# Reading a minibinder's interface with a DUF35 protein, mutant by mutant

The surface this binder covers is a stretch of β-strand, an adjoining loop rich in aromatic side chains, and a smaller patch nearer the N-terminus. It belongs to a DUF35 domain-containing protein from Pseudomonadota, and our starting binder is a helical protein of 70 residues. All structures and binding effects here are computed predictions, not experimental findings.

Target sequence: MSSVQTEIPLDPNSRPHWEAATRGVLLVQRCTDCGTHRFPAAWQCAHCHGRNAEWVALSGLGRIESFCTFHKAYWPSVRDQLPYTVVQVMLDEGVRYMSSMAGNPGPQMQIGLRVRAWFDPVSPTLTLIRFAPADAPAPRS

Starting binder: DDEDFRRQVTLAAMVILIHGPEAVDDVLAEVPGIDPSSPRVRRIARRRFREYHSYFGISEEELEEYLARL

Co-folded model of the target and the binder:
Amino acid sequence: MSSVQTEIPLDPNSRPHWEAATRGVLLVQRCTDCGTHRFPAAWQCAHCHGRNAEWVALSGLGRIESFCTFHKAYWPSVRDQLPYTVVQVMLDEGVRYMSSMAGNPGPQMQIGLRVRAWFDPVSPTLTLIRFAPADAPAPRS
Amino acid sequence: DDEDFRRQVTLAAMVILIHGPEAVDDVLAEVPGIDPSSPRVRRIARRRFREYHSYFGISEEELEEYLARL
């Protein structure tokens, strides 16, 4: 167990996001003054500086903007999870989300790859939102 | 391109935050397209640590350990 995220994070601003993830929902803030979506949660909009936001469910669809596949375990407990691919996804709603691919994406891994959210319950209280190629079956069906 | 570079440094910073401050040098060396010794790389990484540490459940005290490795 090398992950520092074995429990819901203590950041109160992110609590709705993590609670929704356990229900299979990708929930982010949307500025009610200008409509810009944002993640992580923040008290002020970086685009228009408005302080009013609502929580909205996103589709979970997007495209890979960047990725890196790691073949080295920096913690002993991730040794069985190698290789893993960290991704930066541009979600269709115009917000970036950082996570990893669910499983090994194989040779189709490239910038611009169409992806969808895959909800990974890693503990009784924590679900991570990972990504899989949009046209592929769920990992470990 | 300057946006692609910033994305790669941001990606490295997020991996470091997940893995701990001891991972700083190894992760910066493993991510393609960035120079671990560059002051610009380290400045961007420092900013990302400050922006995201609380999201990963990292305290202000723990954040100083990450910053000290830069």

Each mutant changes the binder and is compared with the best design so far.

## 1. Ala23→Val and Glu30→Leu

Binder Ala23 rests on the target's Tyr74. Binder Glu30 lies against the target's Phe70 and hydrogen-bonds to Tyr74 and the His71 backbone. Do these changes compromise binding?

Prediction: Yes, binding is compromised. The binder shifts, both new side chains meet the target's Trp75, and binder Arg7 loses its salt bridge to target Glu65. Leucine cannot make glutamate's hydrogen bonds, which may help set the pose.

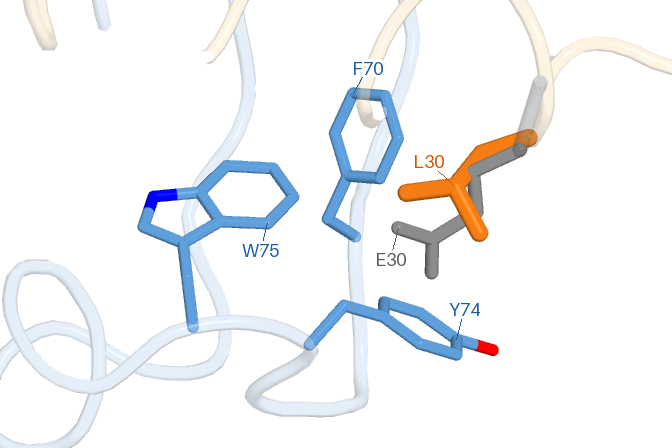
Glu30→Leu near target Phe70, Tyr74 and Trp75, with the old binder laid onto the new pose, the old side chain gray, the new one orange and target residues blue. Dashes in these pictures mark polar contacts in a single prediction; the text goes by what most predictions agree on, which may be fewer bonds.

## 2. His19→Tyr, Ala23→Arg and Val31→Thr

Binder His19 nestles among the target's Tyr74, Trp75 and Tyr84, hydrogen-bonding to the last two. Binder Ala23 touches target Tyr74, and binder Val31 covers target Cys68 and Phe70. Does this mutant retain, exceed or fall short of the current binding?

Prediction: It falls far short. No reliable bound structure emerges, though crowding of the aromatic loop is one possible cause.

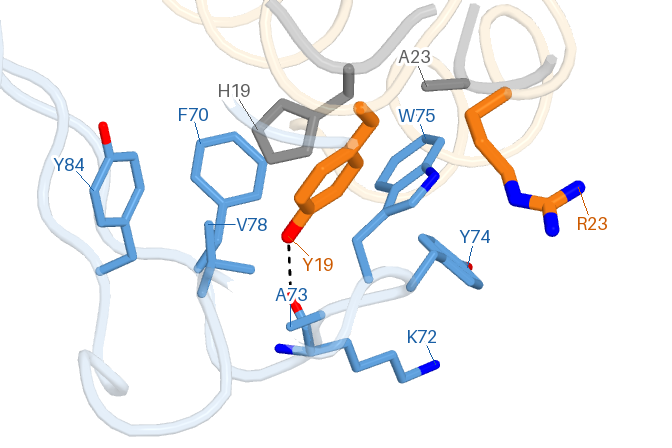
His19→Tyr and Ala23→Arg beside target Tyr74, Trp75 and Tyr84.

## 3. Arg7→Gly, Val15→Met and His19→Arg

Binder Arg7 forms a salt bridge with target Glu65, binder Val15 touches target Phe70 and Val86, and binder His19 sits in the aromatic loop. Should we worry about these changes?

Prediction: Yes, binding is expected to worsen sharply, and the binder's placement becomes uncertain. Glycine may loosen the first helix, while methionine and arginine may be too long for their sites.

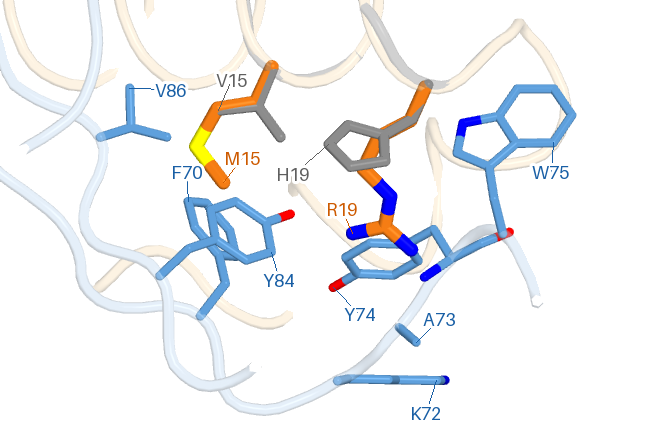
His19→Arg and Val15→Met near target Phe70, Tyr74 and Trp75, with the mutant laid onto the earlier pose.

## 4. Met14→Tyr, Val27→Asp and Glu30→Asp

Binder Met14 contacts target Met98, while binder Val27 and Glu30 both meet target Phe70 and Tyr74. Do the changes help or hurt?

Prediction: They hurt badly, leaving no trustworthy pose. Plausibly, Asp27 puts a charge against aromatic rings and Asp30 is too short for glutamate's hydrogen bonds.

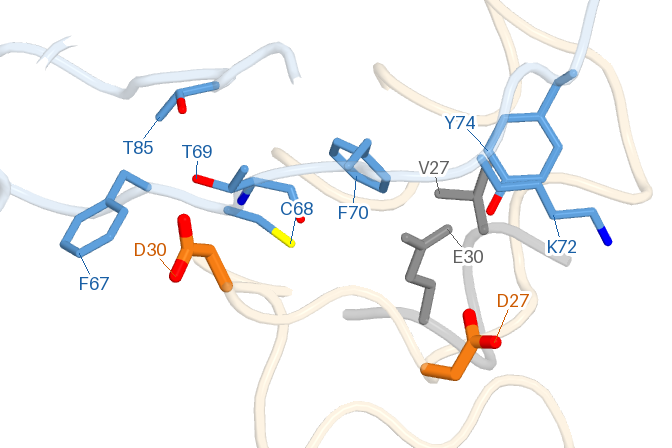
Glu30→Asp and Val27→Asp near target Phe70 and Tyr74, with the mutant laid onto the earlier pose.

## 5. Arg7→Lys, Val27→Thr and Glu30→Arg

Binder Arg7 pairs with target Glu65, binder Val27 leans on target Phe70 and Tyr74, and binder Glu30 hydrogen-bonds to the loop. What happens to binding?

Prediction: It probably deteriorates. The model cannot settle on a pose, but threonine makes a greasy contact more polar, and Arg30 brings positive charge near the target's Lys72.

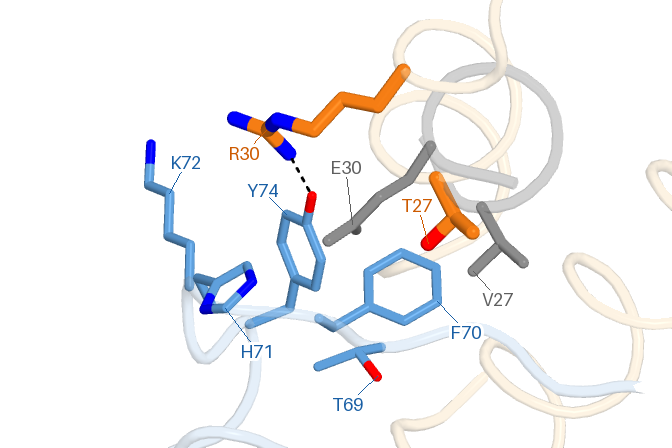
Glu30→Arg and Val27→Thr near target Phe70, Lys72 and Tyr74.

## 6. Gln8→Asn and Glu30→Ile

Binder Gln8 only grazes target Ser66 and Phe67, whereas binder Glu30 bonds to target His71 and Tyr74. What is the impact on binding strength?

Prediction: Computed binding strength decreases. Asn8 finds no lasting partner, and Ile30 lies against target Tyr74 and Trp75. The pose shifts and the salt bridge to target Glu65 breaks, as in mutant 1, suggesting that hydrophobic contact is a poor substitute for Glu30's hydrogen bonds.

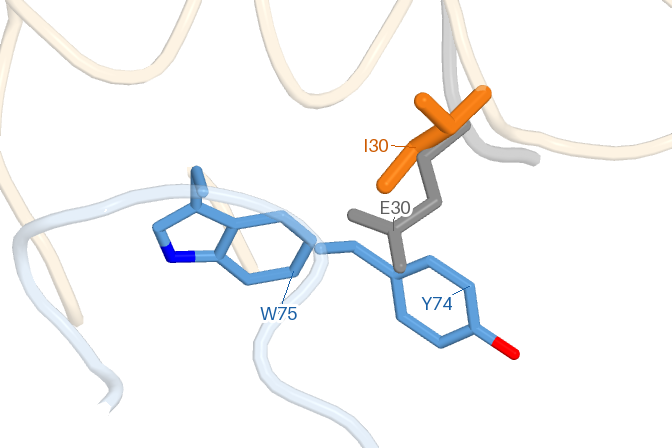
Glu30→Ile beside target Tyr74 and Trp75, with the old binder laid onto the new pose.

## 7. Glu22→Asp and Glu30→Arg

Binder Glu22 brushes target Trp75, and binder Glu30 engages target Phe70, His71 and Tyr74. Does this pair weaken binding?

Prediction: Yes, it does, and the bound arrangement is uncertain. Since the change at 22 is mild and peripheral, the charge reversal at 30 is the likelier cause.

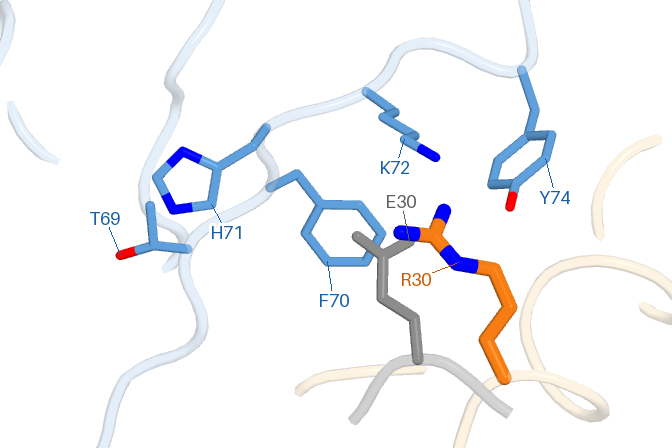
Glu30→Arg near target Phe70, His71, Lys72 and Tyr74.

## 8. Leu11→Val, Ile18→Asn and Glu22→Ile

Binder Leu11 sits on the target's strands at Ser66, Phe67 and Val86. Binder Ile18 and Glu22 skim target Trp75, and Ile18 also skims target Val4. Does the mutant match, beat or trail the best design so far?

Prediction: It trails by a wide margin, without a dependable pose. Valine may not fill leucine's space, and asparagine removes hydrophobic surface from the same helix.

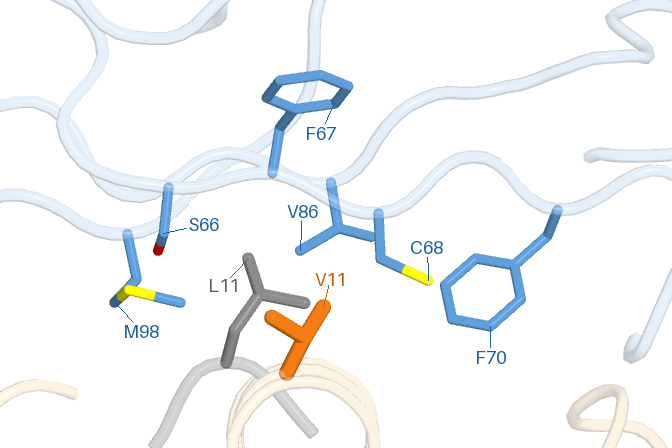
Leu11→Val near target Ser66, Phe67 and Val86.

## 9. Leu11→Ile, Pro32→Val and Tyr55→Ser

Binder Leu11 covers the strands, and binder Pro32 lightly touches target Cys68. Binder Tyr55 reaches target Ser14, Trp18, Phe39 and Pro40. Could these changes wreck binding?

Prediction: Yes, binding is expected to suffer greatly. No convincing complex forms. Isoleucine, like valine, branches next to the backbone, so shape may matter at 11, though either other change could contribute.

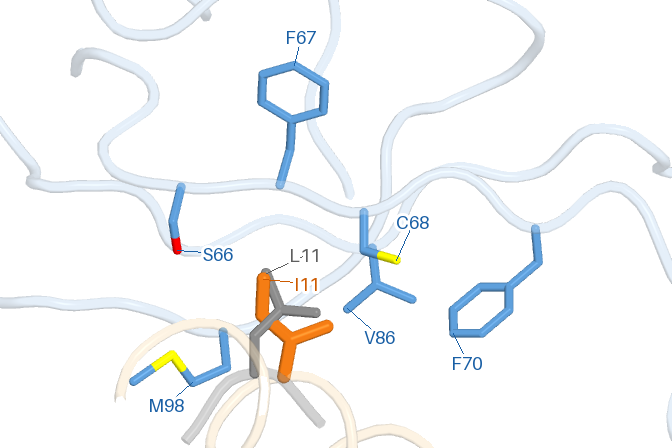
Leu11→Ile near target Ser66, Phe67 and Val86.

## 10. Arg7→Tyr, Met14→Val and Gly20→Lys

Binder Arg7 lies along target Glu65, Ser66 and Gln88, close to the like-charged Arg96. Binder Met14 meets target Met98, and binder Gly20 just reaches target Trp75. Help or harm?

Prediction: Harm. With the pose unresolved, we can only guess that tyrosine fits poorly at 7 or that valine is too short to reach target Met98.

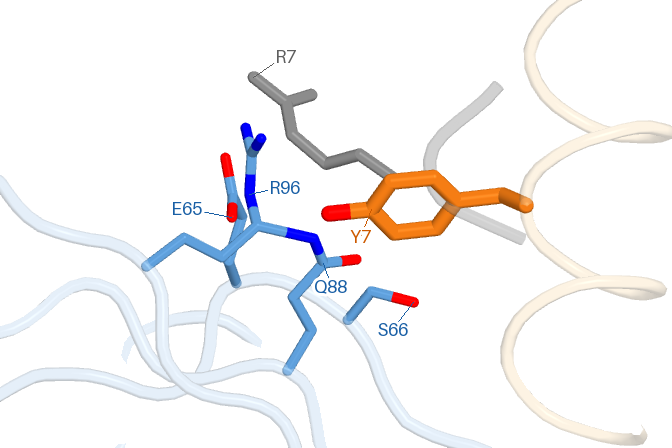
Arg7→Tyr near target Glu65, Ser66, Gln88 and Arg96.

## 11. Arg7→Asn and Met14→Lys

Binder Arg7 sits between the target's attractive Glu65 and repulsive Arg96, while binder Met14 touches target Met98. How does binding respond?

Prediction: It probably improves, making this the best design so far. Asn7 gives up the salt bridge but still touches target Glu65 and makes a backbone hydrogen bond with Ser66. Lys14 keeps the Met98 contact, presumably through its long hydrocarbon stem. The pose shifts, bringing binder Asp4 onto target Ile111. A compact, neutral residue may suit this mixed-charge patch, but neither change is tested alone.

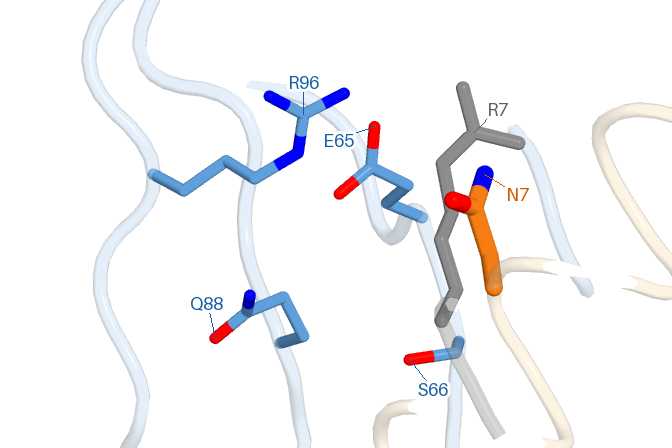
Arg7→Asn near target Glu65, Ser66, Gln88 and Arg96.

## 12. Asn7→His, Ile18→Glu and His19→Phe

Binder Asn7 meets target Glu65 and Ser66. Binder Ile18 now touches target Glu7 and Trp75, and binder His19 hydrogen-bonds to the target's Tyr74 backbone. What is the effect on binding strength?

Prediction: Computed strength drops steeply. His7 loses the bond with target Ser66, and Glu18 makes only glancing contacts, perhaps repelled by target Glu7. Phe19 spreads over target Tyr74, Trp75, Val78 and Tyr84, but that extra contact does not rescue the mutant.

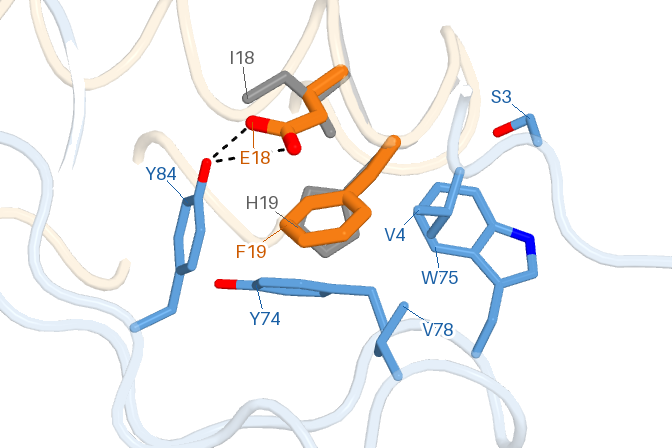
Ile18→Glu and His19→Phe near target Val4, Tyr74, Trp75 and Tyr84, with the old binder laid onto the new pose.

## 13. Val15→Lys and Tyr55→Met

Binder Val15 rests against target Phe70, and binder Tyr55 against target Pro9 and Pro40. Is binding compromised?

Prediction: Yes, severely, and the binder finds no definite position. Lysine probably forces a long, charged side chain into a snug hydrophobic spot.

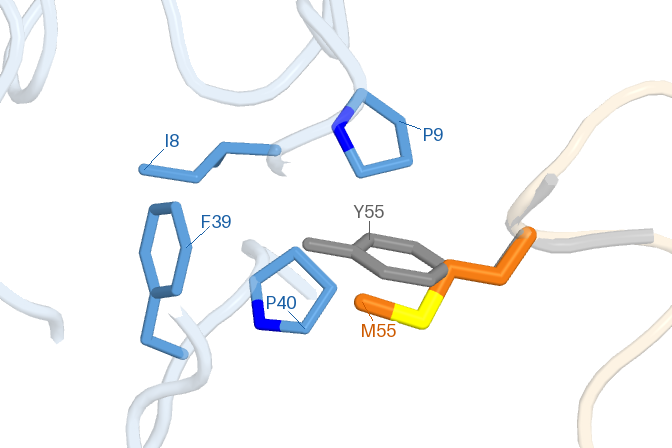
Tyr55→Met near target Pro9 and Pro40, with the mutant laid onto the earlier pose.

## 14. Glu3→Arg, Val27→Phe and Phe56→Val

Binder Glu3 sits near the like-charged target Glu65. Binder Val27 touches target Tyr74, and binder Phe56 touches target Pro9. Is the current binding retained, exceeded or missed?

Prediction: It is missed by a long way. Neither Arg3 nor Val56 holds a steady contact. Phe27 reaches target Phe70 and Tyr74, but binder Glu30 loses its hydrogen bond to Tyr74, so the larger ring may disturb its neighbor.

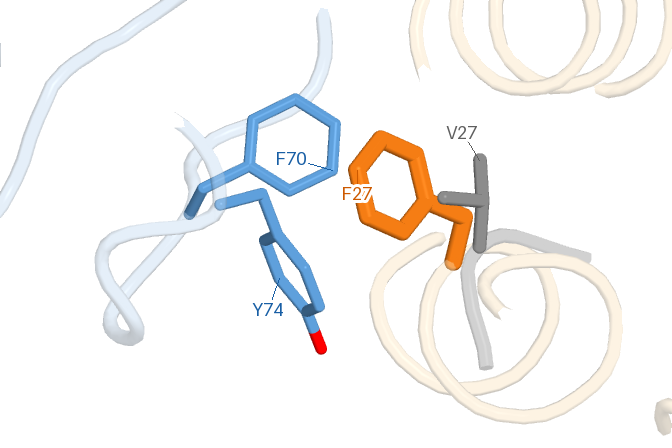
Val27→Phe beside target Phe70 and Tyr74.

## 15. Asp1→Ser, Ile18→Leu and Ala23→His

Binder Ile18 contacts target Glu7 and Trp75, while binder Asp1 and Ala23 currently have no stable partners. Should we worry about binding?

Prediction: No, it should be enhanced, and this becomes the best design so far. Ser1 stays free, Leu18 touches target Glu7, and His23 lands on target Trp75. Binder Val15 also gains target Trp75 and Val86. The new ring contact and leucine's preference for helices may both help.

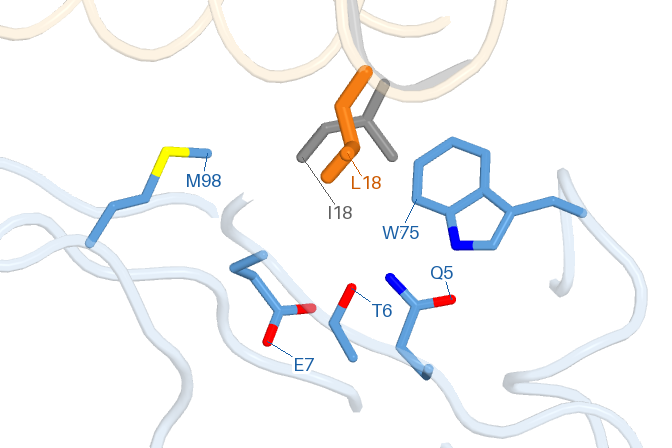
Ile18→Leu near target Glu7, Trp75 and Met98.

## 16. Gln8→Ser and Leu11→Tyr

Binder Gln8 now touches target Ser66 and Ile111 and hydrogen-bonds to the Phe67 backbone. Binder Leu11 covers target Ser66, Phe67 and Cys68. Does the pair help or hurt?

Prediction: It hurts a great deal. Tyr11 reaches target Gln88 and Met98 and hydrogen-bonds to the Cys68 and Val86 backbones. However, Ser8 loses hold, and binder Asp4 and Asn7 lose their contacts with target Ile111 and Glu65. The bulky ring may pry the start of the helix away.

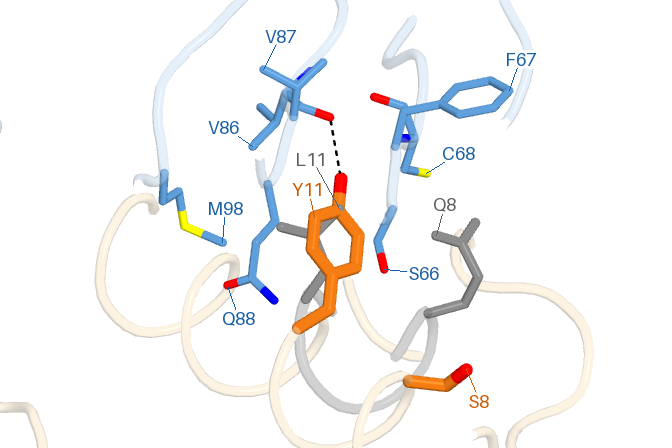
Leu11→Tyr and Gln8→Ser near target Ser66, Phe67, Cys68 and Val86.

## 17. Asn7→Arg and Pro32→Leu

Binder Asn7 touches target Glu65, and binder Pro32 lies on target Phe67 and Cys68. What becomes of binding?

Prediction: It probably deteriorates. Arg7 contacts target Glu65 and Ser66 without restoring the original salt bridge, and Leu32 leaves the surface. Binder Asp4 and Gln8 also lose contacts. Arginine's bulk or the loss of proline's rigidity could be responsible.

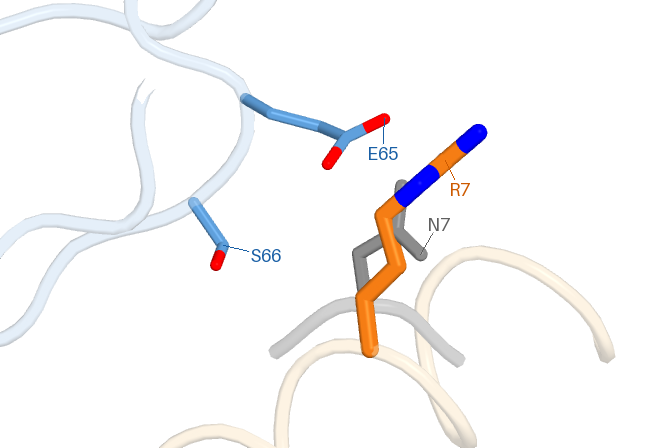
Asn7→Arg beside target Glu65 and Ser66.

## 18. His19→Ala, Ala45→Val and Tyr55→Glu

Binder His19 touches target Trp75, binder Ala45 has no steady partner, and binder Tyr55 contacts target Pro9 and Pro40. What is the impact on binding strength?

Prediction: Computed strength increases, and these changes are kept. Ala19 fits against target Tyr74 and Trp75, Val45 stays off the interface, and Glu55 retains the Pro40 contact. Binder Asp26 gains a salt bridge to target Lys72 and a backbone hydrogen bond with Tyr74. A small residue at 19 may let the loop settle closer, consistent with the poor showing of tyrosine, arginine and phenylalanine there.

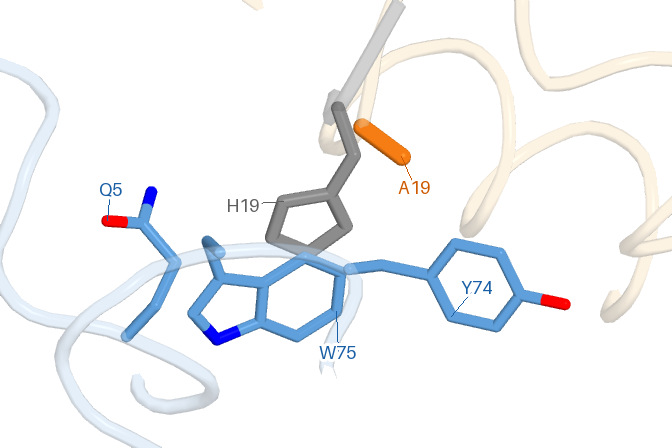
His19→Ala near target Gln5, Tyr74 and Trp75.

## What this target wants from a binder

The best design overall is mutant 18, which also carries the changes from mutants 11 and 15. It is predicted to bind far better than the start, with a confidently modelled interface.

Final binder: SDEDFRNQVTLAAKVILLAGPEHVDDVLAEVPGIDPSSPRVRRIVRRRFREYHSEFGISEEELEEYLARL

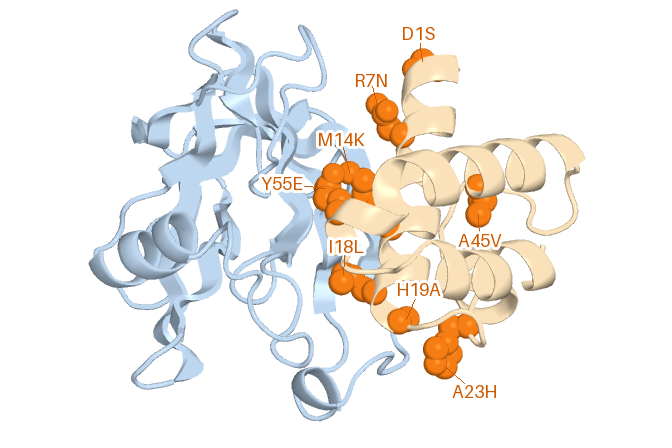
The final complex, with the target pale blue, the binder pale orange and side chains that differ from the start as orange spheres.

Every mutant combines changes, so preferences at single positions remain inferences. Along the target's Glu65 to Cys68 strand, the predictions favor compact, neutral Asn7 in the binder, hydrogen-bonding Gln8, and Leu11 rather than a β-branched or aromatic residue. Binder Lys14 offers a long, flexible side chain to target Met98.

Around target Phe70, Tyr74 and Trp75, they favor modest hydrophobic side chains: binder Val15, Leu18, Ala19 and Val27, with His23 at the edge. Binder Asp26 and Glu30 supply the polar anchors, pairing with target Lys72 and hydrogen-bonding to the loop. Binder Val31 and Pro32 cover target Cys68.

The predictions disfavor replacing binder Glu30, putting charge at 15, 18 or 27, and adding bulk at 11, 19 or 27, even when a larger side chain touches more of the target.